User: How can an antibody grip a surface where charged side chains sit right beside an oily patch? My target is the bacterial thiosulfate sulfurtransferase GlpE.

Target sequence: MAKNHSPRFLEIVNSAKSRVPECTVQDVKSRRDKGEEFILIDVREDKEFNKGRIPGAIHLGKGIIERDVEQLVPDTSTLLILYCGGGFRSALAADNLQTMGYTNVISMDGGFSGWKSADYEIETE

Starting antibody Fv: VH: QVQLVQSGAEVKKPGASVKVSCKASGYLFLFSYIHWVRQAPGQGLEWVGWINVYDDETFYAQKFRGRVTMTRDTSISTAYMELSRLRSDDTAVYYCARRHLTASRYHLDYWGRGTLVTVSS VL: QAVLTQPPSVSGAPGQRVTISCTGSSSNIGAGNDVHWYQQLPGTAPKLLIYGNNRRRSGVPDRFSGSKSGTSASLAITGLQAEDEADYYCQSVDDDGKEAVFGGGTQLTVL

Predicted complex (target, then binder):
């Protein structure tokens, strides 16, 4: 059954996507394989993260990331790649982090669903 | 530039303990693993264990379990390895080495210069 | 004891090609795990040379190359030079993904 997003939700997501850079799941895979330095942040809910995640991702849920990110990543020029289930929640989070002064924030389009569809490695513990 | 600066050489008697430090700079220490690898004189590399700097999880080679403790202090970007109940065959150079938290591959890309620990009576 | 098997020594003349083998088992290389290679010059710490079987670290000359097949891996050095004289170690990970597994090391002599 296809997921339908509400029109008001899509409006704010599309607005955020117009301001934030996005990347593909393949780009993130390539960066990891090359050993490029970045911080990968899963912004999904606790239950989603606990069921499975991209290896090496840290968890900062969409509801708390603005409050907590500066403690973990005080250097606002650090490359942050955010992901959620499909790339919508992460676009909203990335937009807010840019407003907070983070200058190198990217939202991974396709999210964890796209990652699994590409048959890339996941971590379940 | 990434650097791992280790504490100086140590001379210990059998039965003592030693604590070696590894101070990181030039990268985000929190988002890494620190591995410890030793090399006895004239011998190859022997893996001791790792610490995940982000969540403080540790994993030790079976040979060292019960004698080794790995810790870190994120406020000063420093990892530590403590080895207790030393014996003469613990004489070795002890290296710290970094692994990326987000890298898909299990390689140690930067190494400290090593700390010589000599155990003699 | 070393889990990955390397020849204890290899030698070659300047300009020649040498290979260094690294043989594991079904519990490490044969489980599909990558092989990495380190160069250790006399009196120095090891440094990463090749990672992910065949990727050169930035700054490593293209005369160094790596490959993996089955339970074995190989480091090849073409155009051998005097500064290549060093010890070389292969490394993989065990099948649970937690333990680093090193080879016993290979001493390369340039004749």
């Amino acid at each position: 059954m296809a997921k339908n997003h509400s029109p008001r939700f899509l409006e704010i997501v599309n607005s955020a996507k117009s301001r934030v850079p996005e990347c593909t799941v393949q780009d993130v895979k390539s960066r990891r394989d090359k050993g490029e330095e970045f911080i990968l942040i899963d912004v999904r809910e606790d239950k989603e993260f606990n069921k499975g995640r991209i290896p090496g991702a840290i968890h900062l849920g969409k509801g708390i990331i603005e409050r907590d990110v500066e403690q973990l990543v005080p250097d606002t020029s650090t490359l942050l790649i955010l992901y959620c289930g499909g790339g919508f929640r992460s676009a909203l989070a990335a937009d807010n982090l840019q407003t907070m002064g983070y200058t190198n924030v990217i939202s991974m389009d396709g999210g964890f669903s796209g990652w699994k569809s590409a048959d890339y490695e996941i971590e379940t513990e | 530039q990434v650097q791992l600066v280790q504490s100086g050489a140590e001379v210990k008697k059998p039965g003592a303990s030693v604590k070696v430090s590894c101070k990181a700079s030039g990268y985000l220490f929190l988002f890494s693993y620190i591995h410890w690898v030793r090399q006895a004189p004239g011998q190859g590399l022997e893996w001791v264990g790792w610490i995940n700097v982000y969540d403080d999880e540790t994993f030790y080679a079976q040979k060292f379990r019960g004698r080794v403790t790995m810790t870190r202090d994120t406020s000063i970007s420093t990892a530590y390895m403590e080895l207790s109940r030393l014996r003469s065959d613990d004489t070795a150079v002890y290296y710290c080495a970094r692994r990326h938290l987000t890298a898909s591959r299990y390689h140690l890309d930067y190494w400290g210069r090593g700390t010589l620990v000599t155990v003699s009576s | 004891q070393a889990v990955l098997t390397q020849p204890p020594s290899v030698s070659g003349a300047p300009g020649q090609r040498v290979t260094i083998s690294c043989t594991g088992s079904s519990s490490n290389i044969g489980a599909g795990n990558d092989v990495h290679w380190y160069q250790q010059l006399p009196g120095t710490a090891p440094k990463l040379l090749i990672y992910g079987n065949n990727r050169r670290r930035s700054g490593v000359p293209d005369r160094f190359s790596g490959s993996k097949s089955g339970t074995s891996a190989s480091l090849a050095i073409t155009g051998l030079q005097a500064e290549d004289e060093a010890d070389y170690y292969c490394q993989s990970v065990d099948d649970d993904g937690k333990e680093a597994v090193f080879g016993g090391g290979t001493q390369l002599t340039v004749l």

Expert: It has to cover nonpolar groups without leaving buried charges unpaired. Here GlpE's helical Arg32 and Asp33 lead into a loop bearing Glu37 and Phe38, near hydrophobic Ile39, Ile58, Leu72 and Val73. Every verdict on binding comes from assessing predicted interfaces, so neither structures nor outcomes are measured. HC and LC mark the antibody's heavy and light chains, each numbered sequentially, and unprefixed residues belong to GlpE.

User: The first step is HC His100Leu, in CDR-H3, where the histidine rests against Glu37. What happens?

Expert: Predicted affinity falls sharply, and the model cannot place the antibody with confidence. Leucine may be a poor neighbour for the acid in this version of the loop.

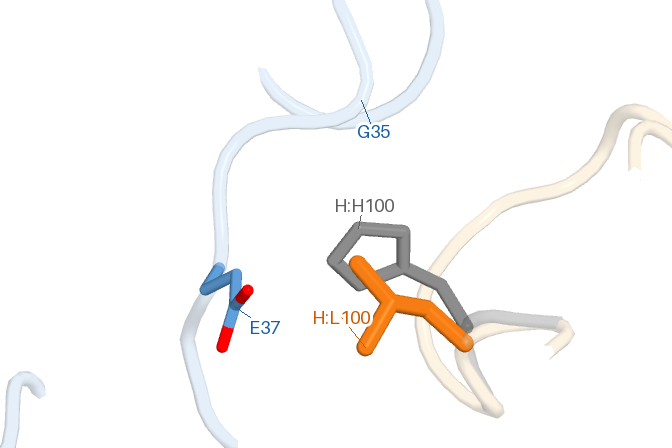
HC His100Leu overlaid on the earlier pose near Gly35 and Glu37, with the old side chain gray, the new one orange and target residues blue. In every panel, a dashed line is a polar contact in that particular model; the description keeps to bonds found in a majority of the models.

User: HC Thr102, also in CDR-H3, hydrogen-bonds through its backbone to Arg32, and both touches Phe38 and bonds to its backbone. What about HC Thr102Asp?

Expert: It scores far below the start, with no dependable pose. Aspartate probably brings an unwelcome charge against Phe38 and cannot donate a hydrogen bond as the hydroxyl can.

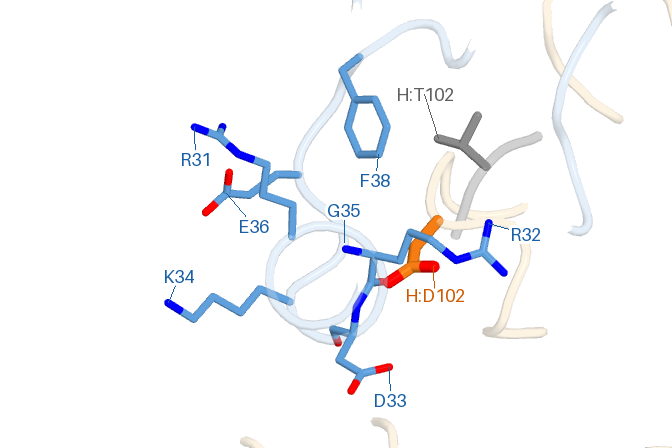
HC Thr102Asp overlaid on the earlier pose near Arg32, Glu36 and Phe38.

User: HC Phe31, in CDR-H1, lies against Ile39, Ile58, Leu72 and Val73. How does HC Phe31Ser fare?

Expert: It scores about level with the start, which remains the running best. Serine only grazes Ile39 and Ile58. Elsewhere, HC His100 trades packing for a hydrogen bond with Glu37, HC Tyr54 bonds to the His59 backbone, and HC Arg105 loses its packing against Asp33. The new bonds may offset the lost hydrophobic contact.

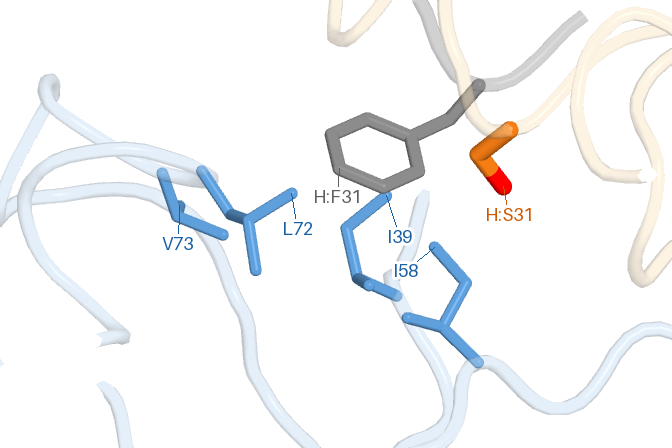
HC Phe31Ser with Ile39, Ile58, Leu72 and Val73.

User: And HC Thr102Trp, back at the threonine beside Arg32 and Phe38?

Expert: This variant is far less likely to bind, by the model, and its placement is uncertain. The indole is probably too large for the space threonine occupies.

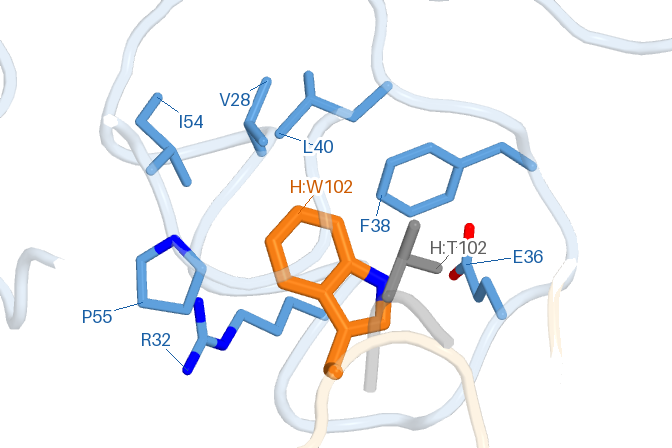
HC Thr102Trp with Arg32, Phe38, Leu40 and Pro55.

User: HC Arg105, in CDR-H3, leans on Asp33 and hydrogen-bonds to its backbone. What does HC Arg105Phe do?

Expert: It is predicted to boost binding greatly and becomes the running best. The ring keeps the packing against Asp33 without the bond. HC Ser104 now nestles against Asp33, HC Tyr54 reaches Leu72, and HC His100 hydrogen-bonds to Glu37, although LC Tyr51 stops packing against Lys34. A rigid nonpolar ring may seat the loop better than flexible arginine.

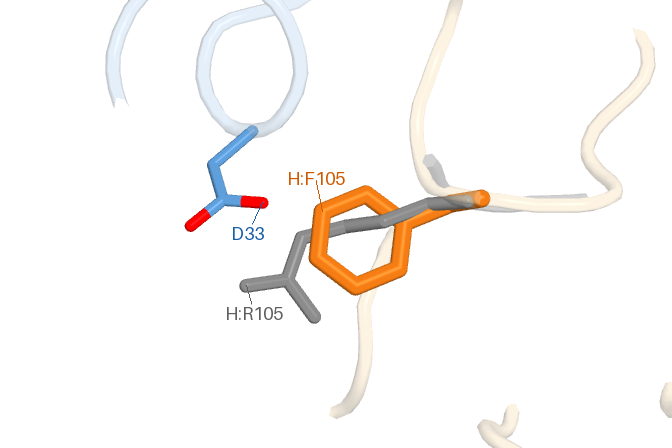
HC Arg105Phe with Asp33.

User: With that carried forward, HC His100 both touches and hydrogen-bonds to Glu37. How does HC His100Leu do here?

Expert: It scores far below the running best and yields no trustworthy pose. Leucine cannot make that bond, which may matter in this loop sequence, though the start also rejects leucine without having the bond.

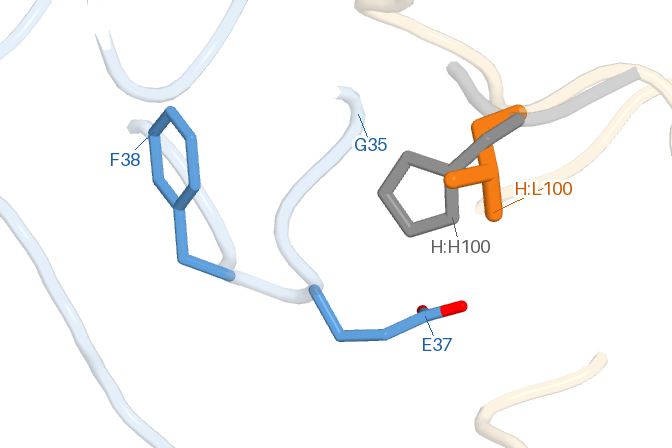
HC His100Leu overlaid on the earlier pose near Gly35, Glu37 and Phe38.

User: HC Ala103, in CDR-H3, only brushes Arg32. What comes of HC Ala103Asp?

Expert: Predicted affinity falls steeply, and no reliable complex emerges. Despite the nearby arginine, a carboxylate may be costly on a stretch that also carries Asp33, Glu36 and Glu37.

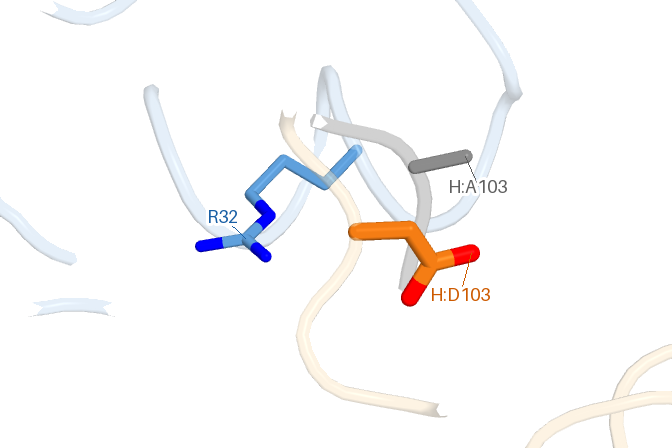
HC Ala103Asp with Arg32.

User: Its neighbour HC Ser104 fits against Arg32 and Asp33, bonding backbone to backbone with the first and to both backbone and side chain of the second. What about HC Ser104Asp?

Expert: The mutation is predicted to diminish binding severely, leaving the pose unresolved. It probably replaces a compact hydrogen-bond partner for Asp33 with a repelling charge.

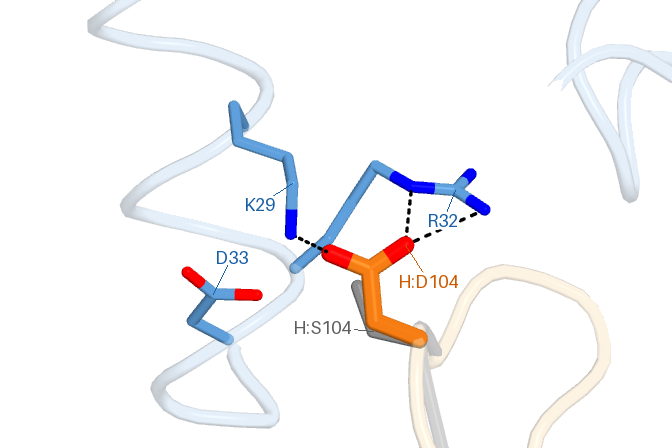
HC Ser104Asp with Lys29, Arg32 and Asp33.

User: HC Phe105Tyr adds a hydroxyl to the ring resting on Asp33. How does it compare?

Expert: It scores below the running best. Tyrosine still lies against Asp33, so the contacts do not explain the drop. The hydroxyl might lose water without gaining a partner.

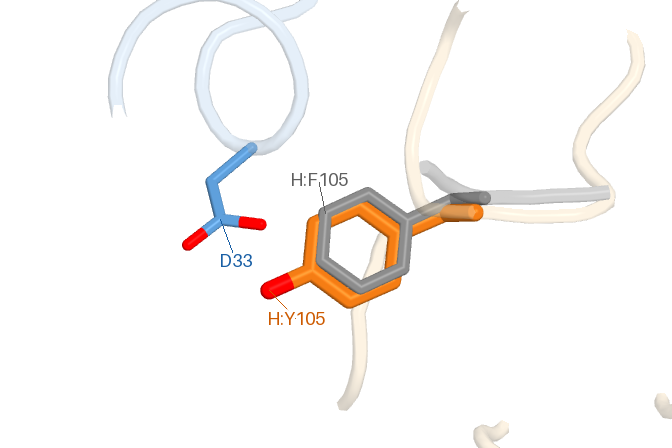
HC Phe105Tyr with Asp33.

User: HC Tyr106, in CDR-H3, has no consistent contact with GlpE. What follows from HC Tyr106Lys?

Expert: Predicted affinity rises, and the mutation joins HC Arg105Phe in the running best. Lysine makes no lasting contact either, so the effect is presumably indirect, perhaps through loop shape or longer-range attraction to the acidic surface.

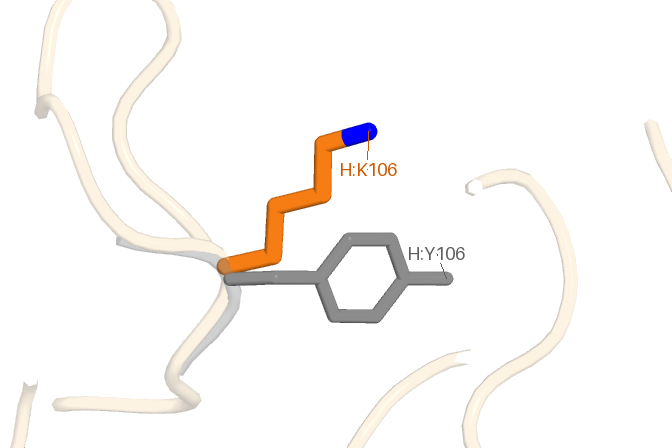
HC Tyr106Lys, with no target residue close enough to draw.

User: HC Arg98, at the base of CDR-H3, forms a salt bridge with Glu37. And HC Arg98Tyr?

Expert: By the model, this variant is much less likely to bind, and it has no settled pose. Tyrosine removes a positive charge near the acids and may also distort the loop's base, so the bridge alone need not be the cause.

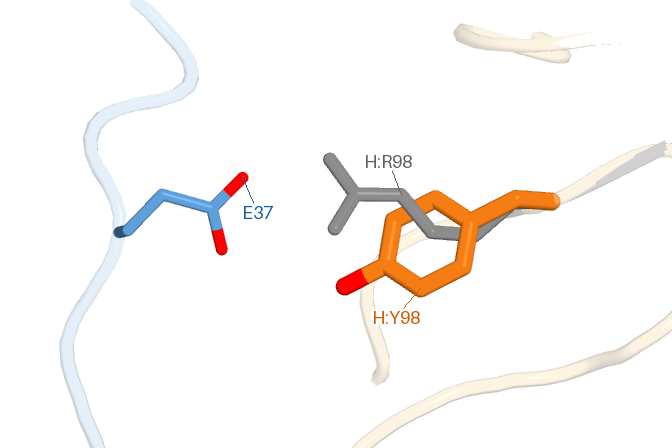
HC Arg98Tyr overlaid on the earlier pose near Glu37.

User: HC Tyr54, in CDR-H2, covers Ile58 and Leu72. What is the result of HC Tyr54Asp?

Expert: It scores far below the running best, with no convincing placement. A short, charged side chain is probably a poor substitute for a ring over two hydrophobic residues.

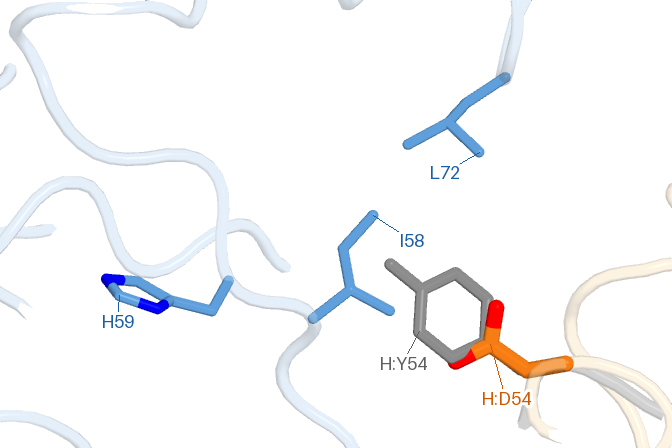
HC Tyr54Asp overlaid on the earlier pose near Ile58, His59 and Leu72.

User: HC Phe31 still spans Ile39, Ile58, Leu72 and Val73. How about HC Phe31Met?

Expert: This step is predicted to diminish binding. Methionine keeps both isoleucines but loses Leu72 and Val73. Unlike serine earlier, it gains no bonds elsewhere, which may be why the reduced coverage costs something here.

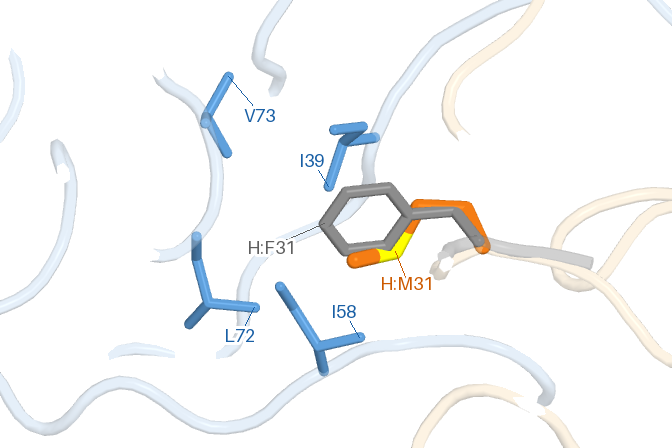
HC Phe31Met with Ile39, Ile58, Leu72 and Val73.

User: In the running best, HC His100 still touches and bonds to Glu37. What does HC His100Leu do in this background?

Expert: Predicted affinity rises, making this the running best. Leucine lies against Glu37, and HC Leu28 of CDR-H1 gains packing and a backbone hydrogen bond with that same residue. Gone are the HC Arg98 salt bridge, the HC Leu30 contact with Leu72, and the HC Thr102 bond to the Phe38 backbone.

Only HC Tyr106Lys separates this step from the previous leucine variant, so the mutation's effect depends on a residue with no steady target contact. The lysine may let the loop settle differently.

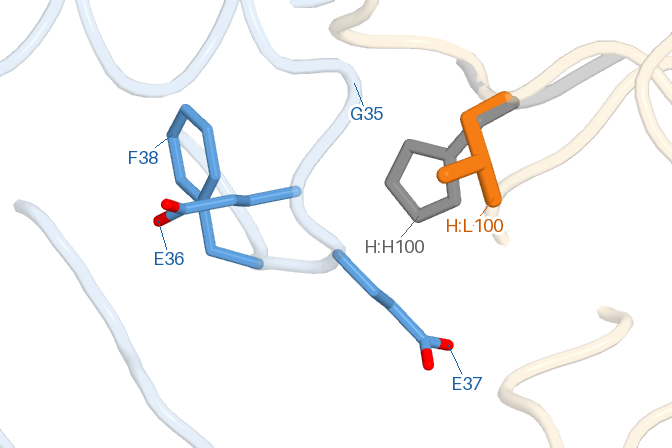
HC His100Leu with Gly35, Glu36, Glu37 and Phe38.

User: HC Thr102 retains its backbone bond to Arg32 and its contact with Phe38. What about HC Thr102Val?

Expert: Predicted affinity falls a long way, and the model finds no secure pose. Valine is nearly the same size, which suggests the hydroxyl matters, perhaps for loop shape or solvation. The remaining contacts do not show why.

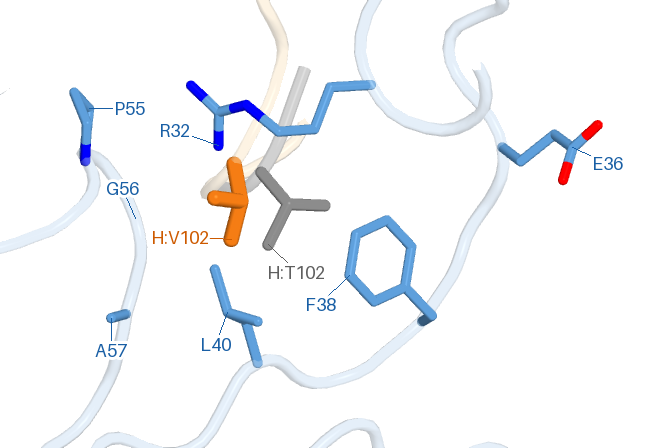
HC Thr102Val overlaid on the earlier pose near Arg32, Phe38 and Gly56.

User: And HC Phe31His, at the ring over Ile39, Ile58, Leu72 and Val73?

Expert: It scores far below the running best. Histidine bonds to the Phe38 backbone and sits against Phe38 and Ile39, leaving the other three. HC Leu30 regains Leu72, but HC Leu28 loses both contacts with Glu37, and a salt bridge between LC Arg55 and Asp33 disappears. The polar ring seems to shift the interface at a cost its new bond cannot repay.

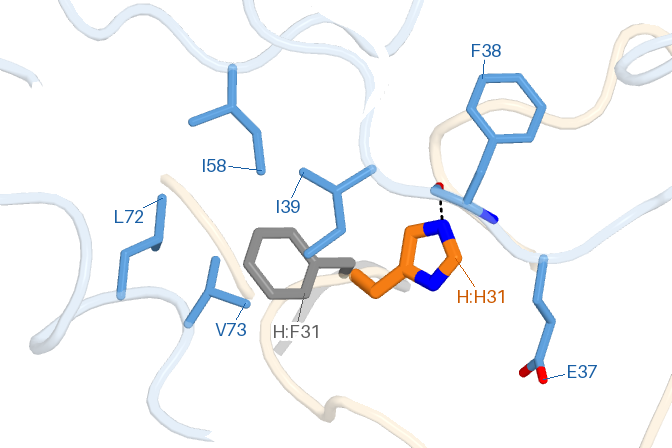
HC Phe31His with Glu37, Phe38, Ile39, Ile58, Leu72 and Val73.

User: Which design ranks highest overall, and what does this target want?

Expert: The one carrying HC His100Leu, HC Arg105Phe and HC Tyr106Lys, which by the model is far more likely to bind than the start.

Its sequence: VH: QVQLVQSGAEVKKPGASVKVSCKASGYLFLFSYIHWVRQAPGQGLEWVGWINVYDDETFYAQKFRGRVTMTRDTSISTAYMELSRLRSDDTAVYYCARRLLTASFKHLDYWGRGTLVTVSS VL: QAVLTQPPSVSGAPGQRVTISCTGSSSNIGAGNDVHWYQQLPGTAPKLLIYGNNRRRSGVPDRFSGSKSGTSASLAITGLQAEDEADYYCQSVDDDGKEAVFGGGTQLTVL

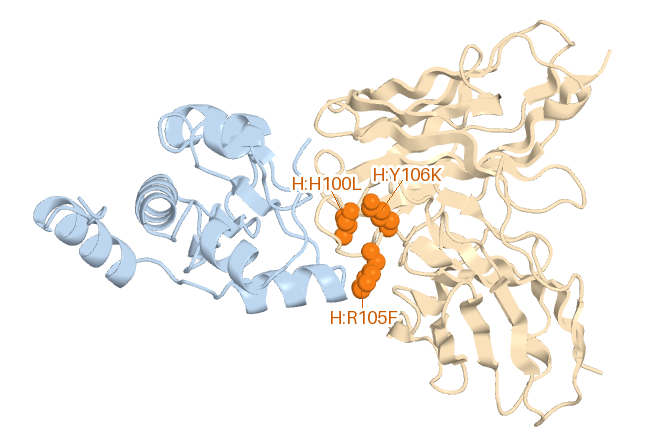
The whole final complex, with GlpE pale blue, the antibody pale orange and side chains that differ from the start as orange spheres.

The predictions favor aromatic cover for the hydrophobic patch, with HC Phe31 over Ile39, Ile58, Leu72 and Val73, and HC Tyr54 over Ile58 and Leu72. Along Arg32, Asp33 and Phe38 they favor the small hydroxyl residues HC Thr102 and HC Ser104, with compact HC Ala103 between them. Asp33 also takes a plain ring from HC Phe105 and a salt bridge from LC Arg55. Glu37 is met by HC Leu28 and HC Leu100, the latter favored only with HC Lys106 present, while HC Arg98 is preferred to tyrosine.

They disfavor aspartate at HC positions 54, 102, 103 and 104, tryptophan or valine at HC 102, and an added hydroxyl at HC 105. At HC 31, serine breaks even in the starting background, but methionine and histidine both rank below phenylalanine where they are tried.